# Fitting a Nanobody to a Phage Terminase Small Subunit

Picture a proline, its side chain closed into a ring on its own backbone, lying among valine, leucine and alanine on a largely helical surface. That proline was the landmark of our site, on the terminase small subunit of an unclassified Caudoviricetes phage.

Here was the target: MSMRGADRIKQERIRQVDEEGYDDQHDIGHQMQLIEAASVYMTLAVAQINGVSEREIKRAGHPKDAGAWPWGRNQYKPKDLIRNLERSGALIAAAIDAILLEQKKAEAIDELVALPDEAGVEAEDGN

And here was the starting nanobody: DVQLQASGGGSVQAGGSLRLSCVASQNLSLFFSLGWYRQVPGSQRERVALILGFLISYAGSVEGRFTISRDNAKNSIYLQMNNLKPEDSAVYYCRAELLNSYWGQGTQVTVSS

Modelled complex:
Amino acid sequence: MSMRGADRIKQERIRQVDEEGYDDQHDIGHQMQLIEAASVYMTLAVAQINGVSEREIKRAGHPKDAGAWPWGRNQYKPKDLIRNLERSGALIAAAIDAILLEQKKAEAIDELVALPDEAGVEAEDGN
Amino acid sequence: DVQLQASGGGSVQAGGSLRLSCVASQNLSLFFSLGWYRQVPGSQRERVALILGFLISYAGSVEGRFTISRDNAKNSIYLQMNNLKPEDSAVYYCRAELLNSYWGQGTQVTVSS
């Protein structure tokens, strides 16, 4: 029995970080690109459910030539249906992480700006 | 429901060209799988061309000769058929699919030797 879908997506997300270096530091500020790449793999999955074979997909034109792929051509790796769904889900997970990290940084900045100006009670006031 | 109206069929000599059109009754989102299929009597319908977002796919027998396209402003999809062969003679159907599958009525293409 293979892993369940959630576990498959988690393992692909781990693989992307461990093997390709796509961690939070790489992904921050790039959530639109992550979503665009996820939509490419989702499109492949829809086509494959509708009977388009993996071979037909690999023979088709590259999504970068249609303005749909955000990265280098070699990063596009069309596979079978399940693998394409795993990649799509993992990219969405990465986009969620990037958005959450941006929100955390914005909250930290808001807290810093909201601090009172008198927060600077300095030990050096010995004058 | 989506209604599809196909047109542009006809008779041509081998080597000729035809352009099929299919107009949808409403705007179709980018998630629709749009395609052209053809059927010769006694056979199943076969996919000739498909467009789904960035993905464009052709049957091997028509690759390089046929071009599928879509015009979102006109709610239309097209099939440009060049260098037609007698083997391309069939009834052609457009299809739009998302949750449900919608078919246009057939348009006859006849290619004479």

Every structure we will discuss was predicted, and every verdict on binding was drawn from those predictions, with nothing measured. Residue numbers run sequentially along each chain and follow no antibody scheme.

At the start, the binder's Phe54, in CDR2, rested against that proline, Pro63, and against target Val40, Thr43, Leu44 and Ala68. Nearby, binder Leu52 lay on target Thr43, Val46 and Ala47. The framework added salt bridges, from binder Arg47 to target Glu56 and from binder Glu63 to target Arg59. Each trial mutated the best design so far, the incumbent, and was judged against it.

## Trial 1

We began with Leu52→Val, Phe54→Leu and Ser57→His, and predicted binding was reduced. These CDR2 mutations shrank both main packing residues and put a ring where serine had grazed target Val52 and Glu56. The variant could not be placed reliably, so we could blame no single mutation.

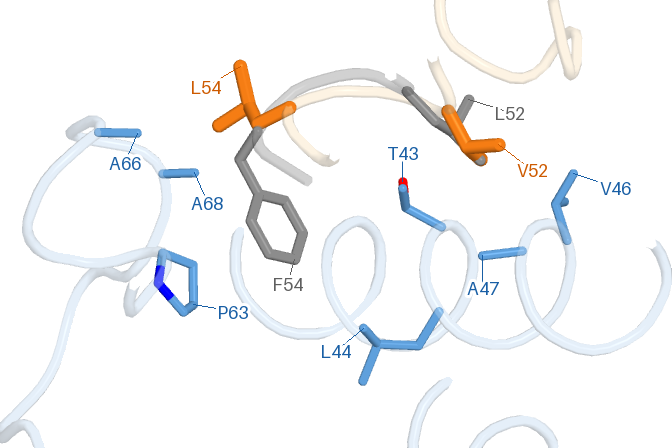
Phe54→Leu and Leu52→Val, with old side chains in gray, new ones in orange, and target residues including Thr43, Val46 and Pro63 in blue. Throughout, dashed lines are the polar contacts of just the one model drawn; the discussion ignores those that don't recur across predictions.

## Trial 2

Ser33→Ala in CDR1, with Leu52→Tyr and Leu55→Asp in CDR2, produced a large predicted loss. Binder Ser33 had brushed target Asn50, and binder Leu55 had skimmed target Thr43, Leu44, Ala47 and Ala60. No dependable pose emerged. Tyrosine may have crowded the helix, or aspartate may have brought its charge too near a mostly nonpolar surface.

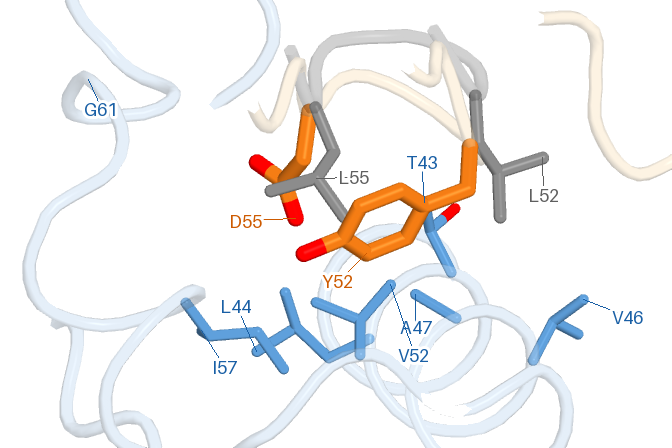
Leu52→Tyr and Leu55→Asp, laid onto the incumbent's pose beside target Thr43, Leu44, Val46 and Ala47.

## Trial 3

With Ser57→Ala alone, predicted binding was essentially unchanged. Alanine kept the faint contact with target Val52 and lost the one with Glu56, while binder Arg47 gained a hydrogen bond to the backbone of target Gly51. The serine hydroxyl seemed dispensable, but the mutation was not carried forward.

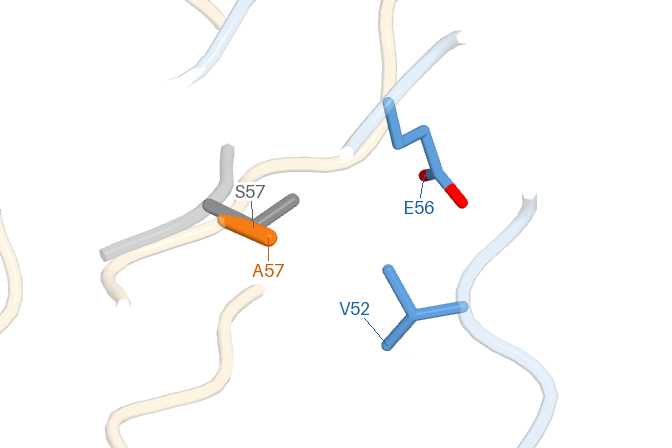
Ser57→Ala beside target Val52 and Glu56.

## Trial 4

Phe54→Gly and Ser57→Gly were expected to reduce affinity sharply. The ring that had reached from target Val40 to Pro63 was gone, and the binding geometry became uncertain. Glycine also frees the backbone, so the pair may have loosened CDR2 as well as emptying the contact.

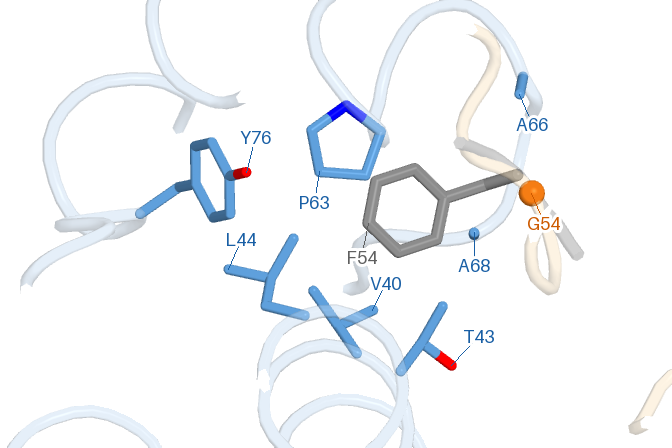
Phe54→Gly, overlaid on the incumbent's pose among target Val40, Leu44, Pro63 and Ala68.

## Trial 5

Next came Leu50→Ser and Ile56→Leu, both in CDR2, and the pair was predicted to be harmful. Binder Leu50 had only brushed target Val52, as binder Ile56 had target Ala60. Such light contacts did not explain the loss, and the variant gave no trustworthy pose to inspect.

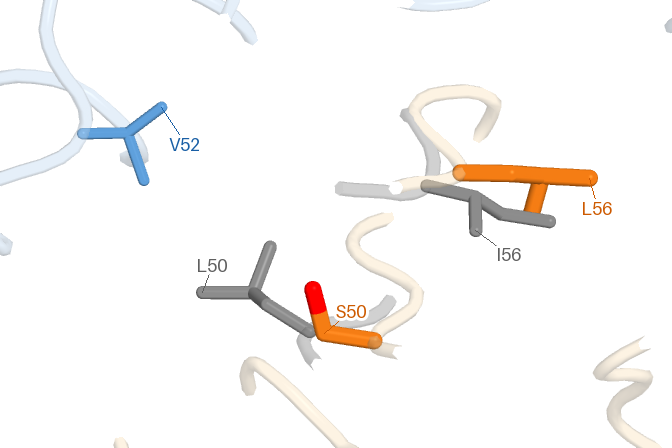
Ile56→Leu and Leu50→Ser, shown with target Val52.

## Trial 6

What about Ser57→Asn by itself? Predicted binding was reduced, and the model no longer settled on a placement. Since alanine had been tolerated here, losing the hydroxyl was an unlikely cause. Perhaps the larger, polar amide sat poorly beside target Val52.

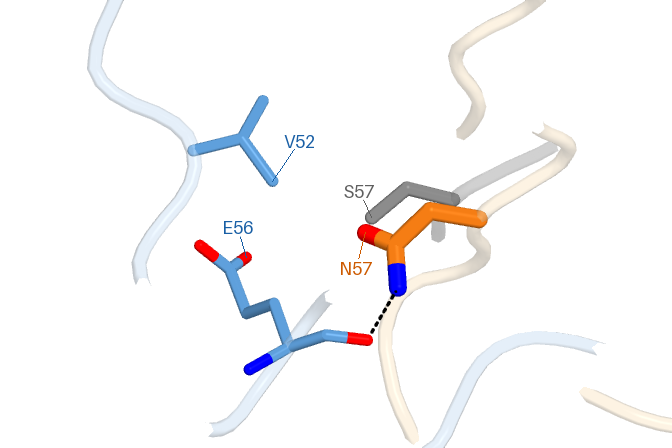
Ser57→Asn next to target Val52 and Glu56.

## Trial 7

Phe54→Met brought a predicted loss. Methionine is hydrophobic too, but it offers a flexible chain in place of a flat, rigid ring. Its contacts could not be assigned with confidence, yet the result suggested that the patch around target Pro63 needed more than greasiness.

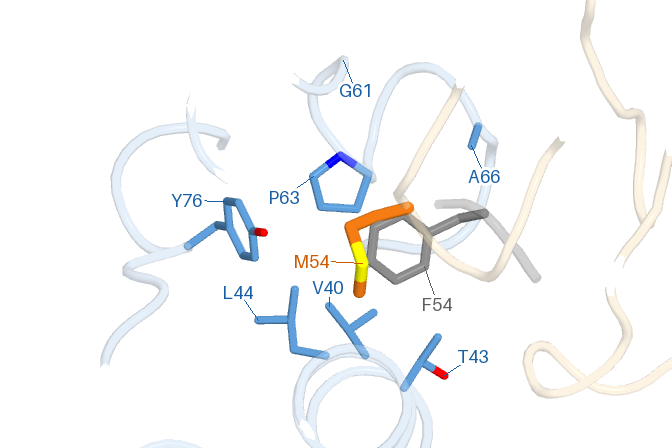
Phe54→Met among target Val40, Thr43, Leu44 and Pro63.

## Trial 8

At the same position, Phe54→Val was expected to reduce affinity. Valine is short and branches close to the backbone, so it probably could not span target Val40, Leu44 and Pro63 as the ring had. The pose was too doubtful to confirm that.

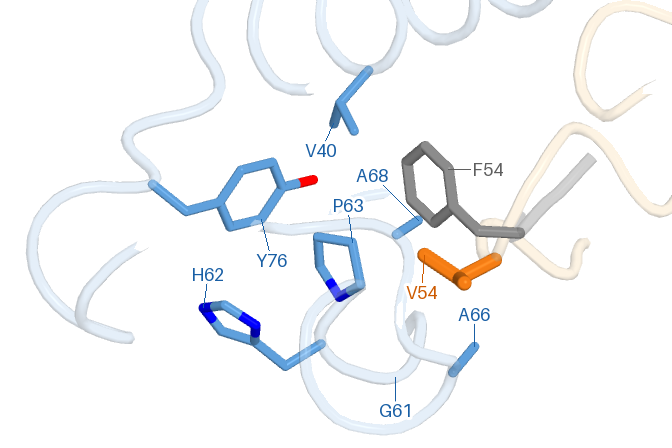
Phe54→Val with target Val40, Pro63, Ala66 and Ala68.

## Trial 9

Leu52→Phe was predicted to be harmful. Leucine had fitted against target Thr43, Val46 and Ala47, whereas phenylalanine yielded no convincing complex. One reading, consistent with the earlier tyrosine variant, was that this stretch of helix left little room for a ring.

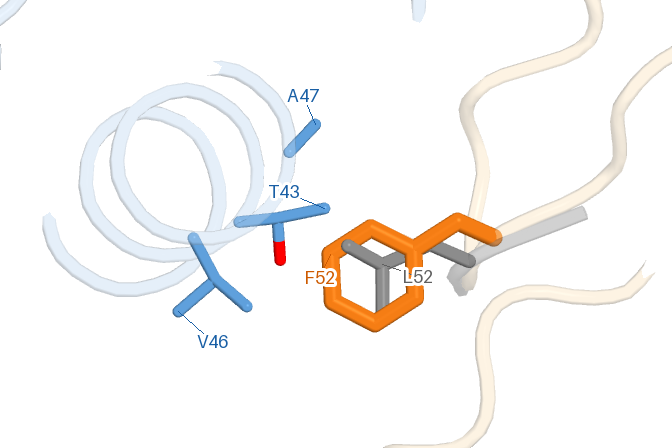
Leu52→Phe facing target Thr43, Val46 and Ala47.

## Trial 10

When Phe54→Leu was paired with Ser57→Ile, predicted binding was reduced. The new contacts were unresolved, and isoleucine's bulk near target Val52 may have contributed. Still, every variant lacking the aromatic ring at binder position 54 had so far fared worse.

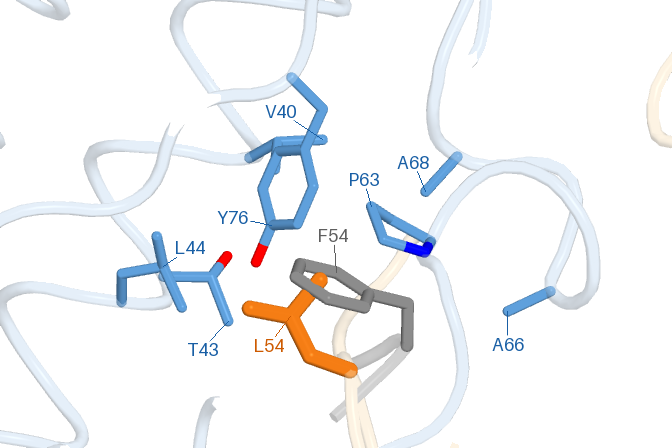
Phe54→Leu amid target Val40, Leu44, Pro63 and Ala68.

## Trial 11

The single mutation Leu50→Ala gave a predicted loss, leaving the starting design as the incumbent. Leucine's slight contact with target Val52 hardly accounted for this, and the variant had no reliable pose. Taken with the serine variant, it hinted that binder position 50 needed some nonpolar bulk, perhaps to support its neighbors.

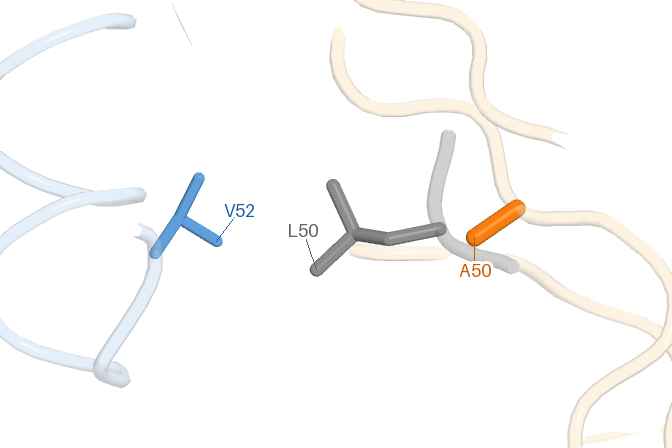
Leu50→Ala near target Val52.

## Trial 12

Leu50→Met, Leu52→Val and Ser57→Thr came together, and predicted binding was improved. Binder Met50 now lay against target Asn50. The binder's Val52 kept leucine's contacts with target Thr43, Val46 and Ala47, and binder Thr57, a methyl group larger than serine, settled onto the target's own Val52.

Elsewhere, binder Arg47 gained a hydrogen bond to the backbone of target Gly51, and Arg95 in CDR3 gained one to target Asn50. Binder Leu55 took over from Phe54 in covering target Leu44. The interface seemed to have reseated, though no one mutation could claim the credit, and Leu52→Val had also appeared in the first trial's loss. All three passed into the new incumbent.

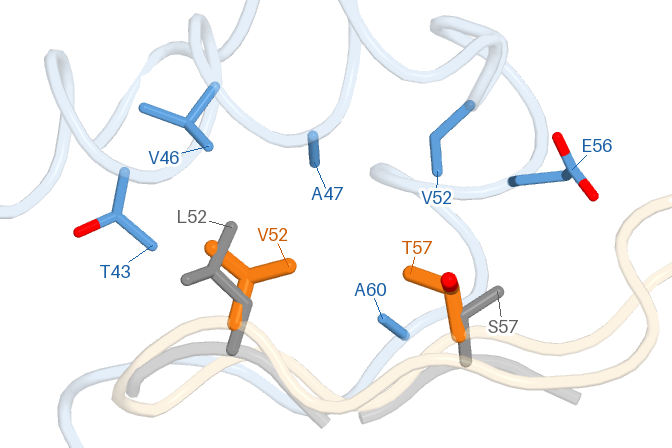
Leu52→Val and Ser57→Thr with target Thr43, Val46, Ala47 and Val52.

## Trial 13

Gly53→Asn, in CDR2, was expected to enhance affinity. Glycine had scarcely reached target Thr43, while asparagine both leaned on it and formed a hydrogen bond with it. Threonine carries a hydroxyl beside its methyl group, so an amide plausibly supplied a polar partner within an otherwise greasy patch. Here the gain belonged to a single mutation, and it was kept.

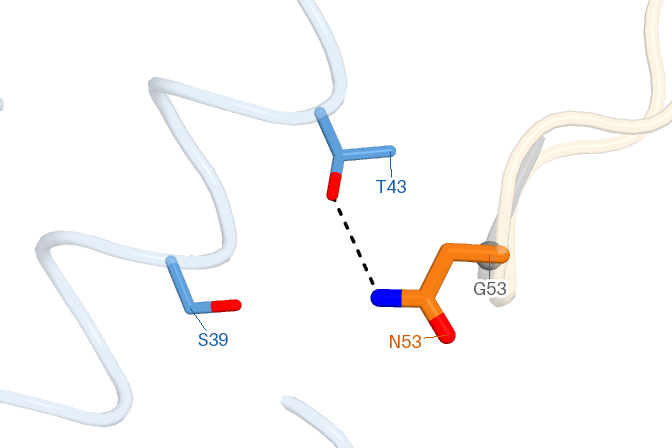
Gly53→Asn beside target Ser39 and Thr43.

## Trial 14

Ser33→Leu with Phe54→Trp produced a predicted gain. Binder Leu33 pressed against target Asn50, which serine had only grazed. Tryptophan kept the contacts with target Val40, Thr43, Pro63 and Ala68 and recovered Leu44, presumably because its double ring covered more of the patch.

Binder Phe32 also came to rest on target Val46, while a hydrogen bond from binder Glu97 to target Asn50 was lost. We could not separate the effects of the two mutations, and both joined the incumbent.

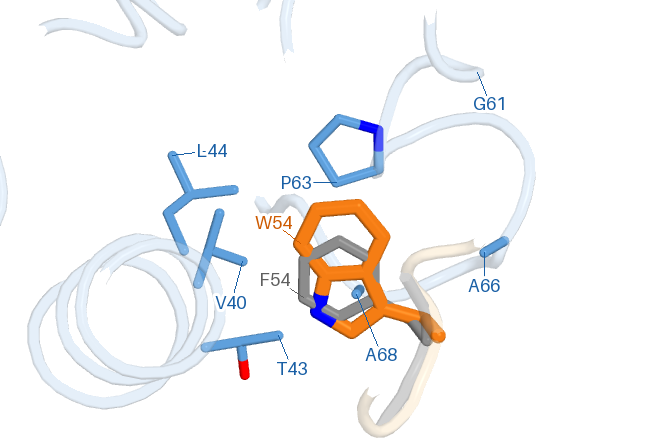
Phe54→Trp against target Val40, Thr43, Leu44, Pro63 and Ala68.

## Trial 15

With Leu33→Glu, Met50→Trp and Tyr58→His, predicted binding was greatly reduced. Both side chains packed against target Asn50 were replaced, one by a charge and the other by a bulky ring, and either could have disrupted the fit. Binder Tyr58, in CDR2, had only skimmed target Glu56 and Arg59. No credible pose remained to distinguish these effects.

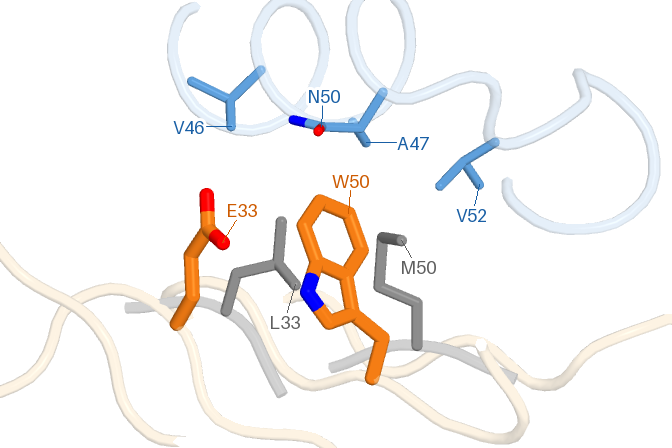
Met50→Trp and Leu33→Glu around target Val46, Ala47, Asn50 and Val52.

## Trial 16

Phe32→Met, Leu55→Val and Ala59→His were predicted to be very harmful. In CDR1, Met32 barely reached target Val46, where the ring had rested. In CDR2, the shorter Val55 made only glancing contact with target Thr43, Leu44, Ala47 and Ile57, and binder His59 lost alanine's faint touch on target Glu56 and Arg59. The hydrogen bond from binder Asn53 to target Thr43 vanished too, suggesting a general loosening along the helix.

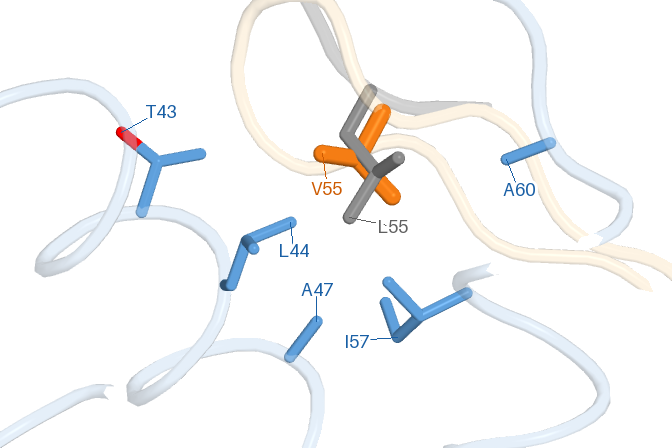
Leu55→Val beside target Thr43, Leu44, Ala47, Ile57 and Ala60.

## Trial 17

Asn53→Ser, Ile56→Thr and Arg95→Tyr led to a predicted loss. Binder Ser53 no longer made the hydrogen bond to target Thr43, nor binder Tyr95 the one to target Asn50. Threonine at binder position 56 brushed target Ala60 just as isoleucine had, so the missing hydrogen bonds were the likelier cause.

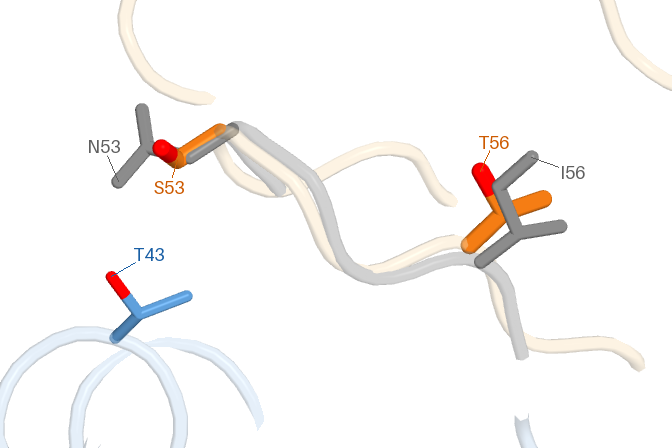
Asn53→Ser and Ile56→Thr, shown with target Thr43.

## Trial 18

Trp54→Ser together with Thr57→Arg was expected to reduce affinity severely. The broad ring on the target's Pro63 patch gave way to a small polar group, and a long, charged chain replaced the threonine on target Val52. The complex could not be modelled with confidence, and both changes may have cost nonpolar packing.

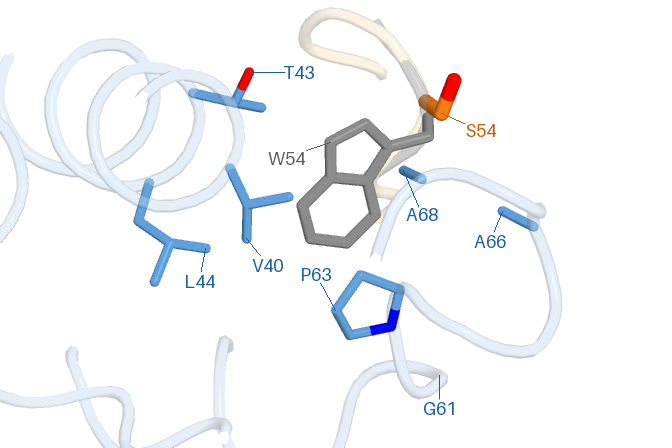
Trp54→Ser, superimposed on the incumbent's pose near target Val40, Leu44, Pro63 and Ala68.

## What the target wanted

The best design came from trial 14, and its predicted binding was greatly improved over the start. It carried Ser33→Leu, Leu50→Met, Leu52→Val, Gly53→Asn, Phe54→Trp and Ser57→Thr.

Its sequence was: DVQLQASGGGSVQAGGSLRLSCVASQNLSLFFLLGWYRQVPGSQRERVAMIVNWLITYAGSVEGRFTISRDNAKNSIYLQMNNLKPEDSAVYYCRAELLNSYWGQGTQVTVSS

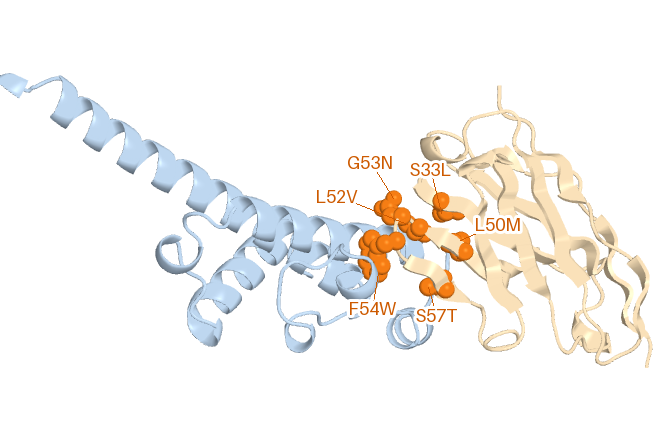
The whole final complex, with the target in pale blue, the binder in pale orange, and side chains that differ from the start as orange spheres.

So what should you take away? Above all, the predictions favored a large aromatic side chain at binder position 54, spread across target Val40, Thr43, Leu44, Pro63 and Ala68. Around it, they favored a compact aliphatic residue at binder position 52, leucine at 55 and phenylalanine at 32, all lying along the target helix. Leucine at binder position 33 and methionine at 50 covered target Asn50, and a small residue at binder position 57, threonine in the best design, met target Val52.

The favored polar residues each had a definite partner. Binder Asn53 formed a hydrogen bond with target Thr43, and binder Arg95 with target Asn50. The framework's Arg47 bonded to the backbone of target Gly51, lay against target Val52 and held a salt bridge to target Glu56.

As for what to avoid, single mutations argued against methionine or valine at binder position 54, phenylalanine at 52, alanine at 50 and asparagine at 57. With less certainty, because the mutations came in groups, the predictions also disfavored charges at 33, 55 or 57, tryptophan at 50, and giving up the hydrogen bonds from 53 and 95. What they favored was close nonpolar packing around one broad ring, with polar groups placed where the target could answer them.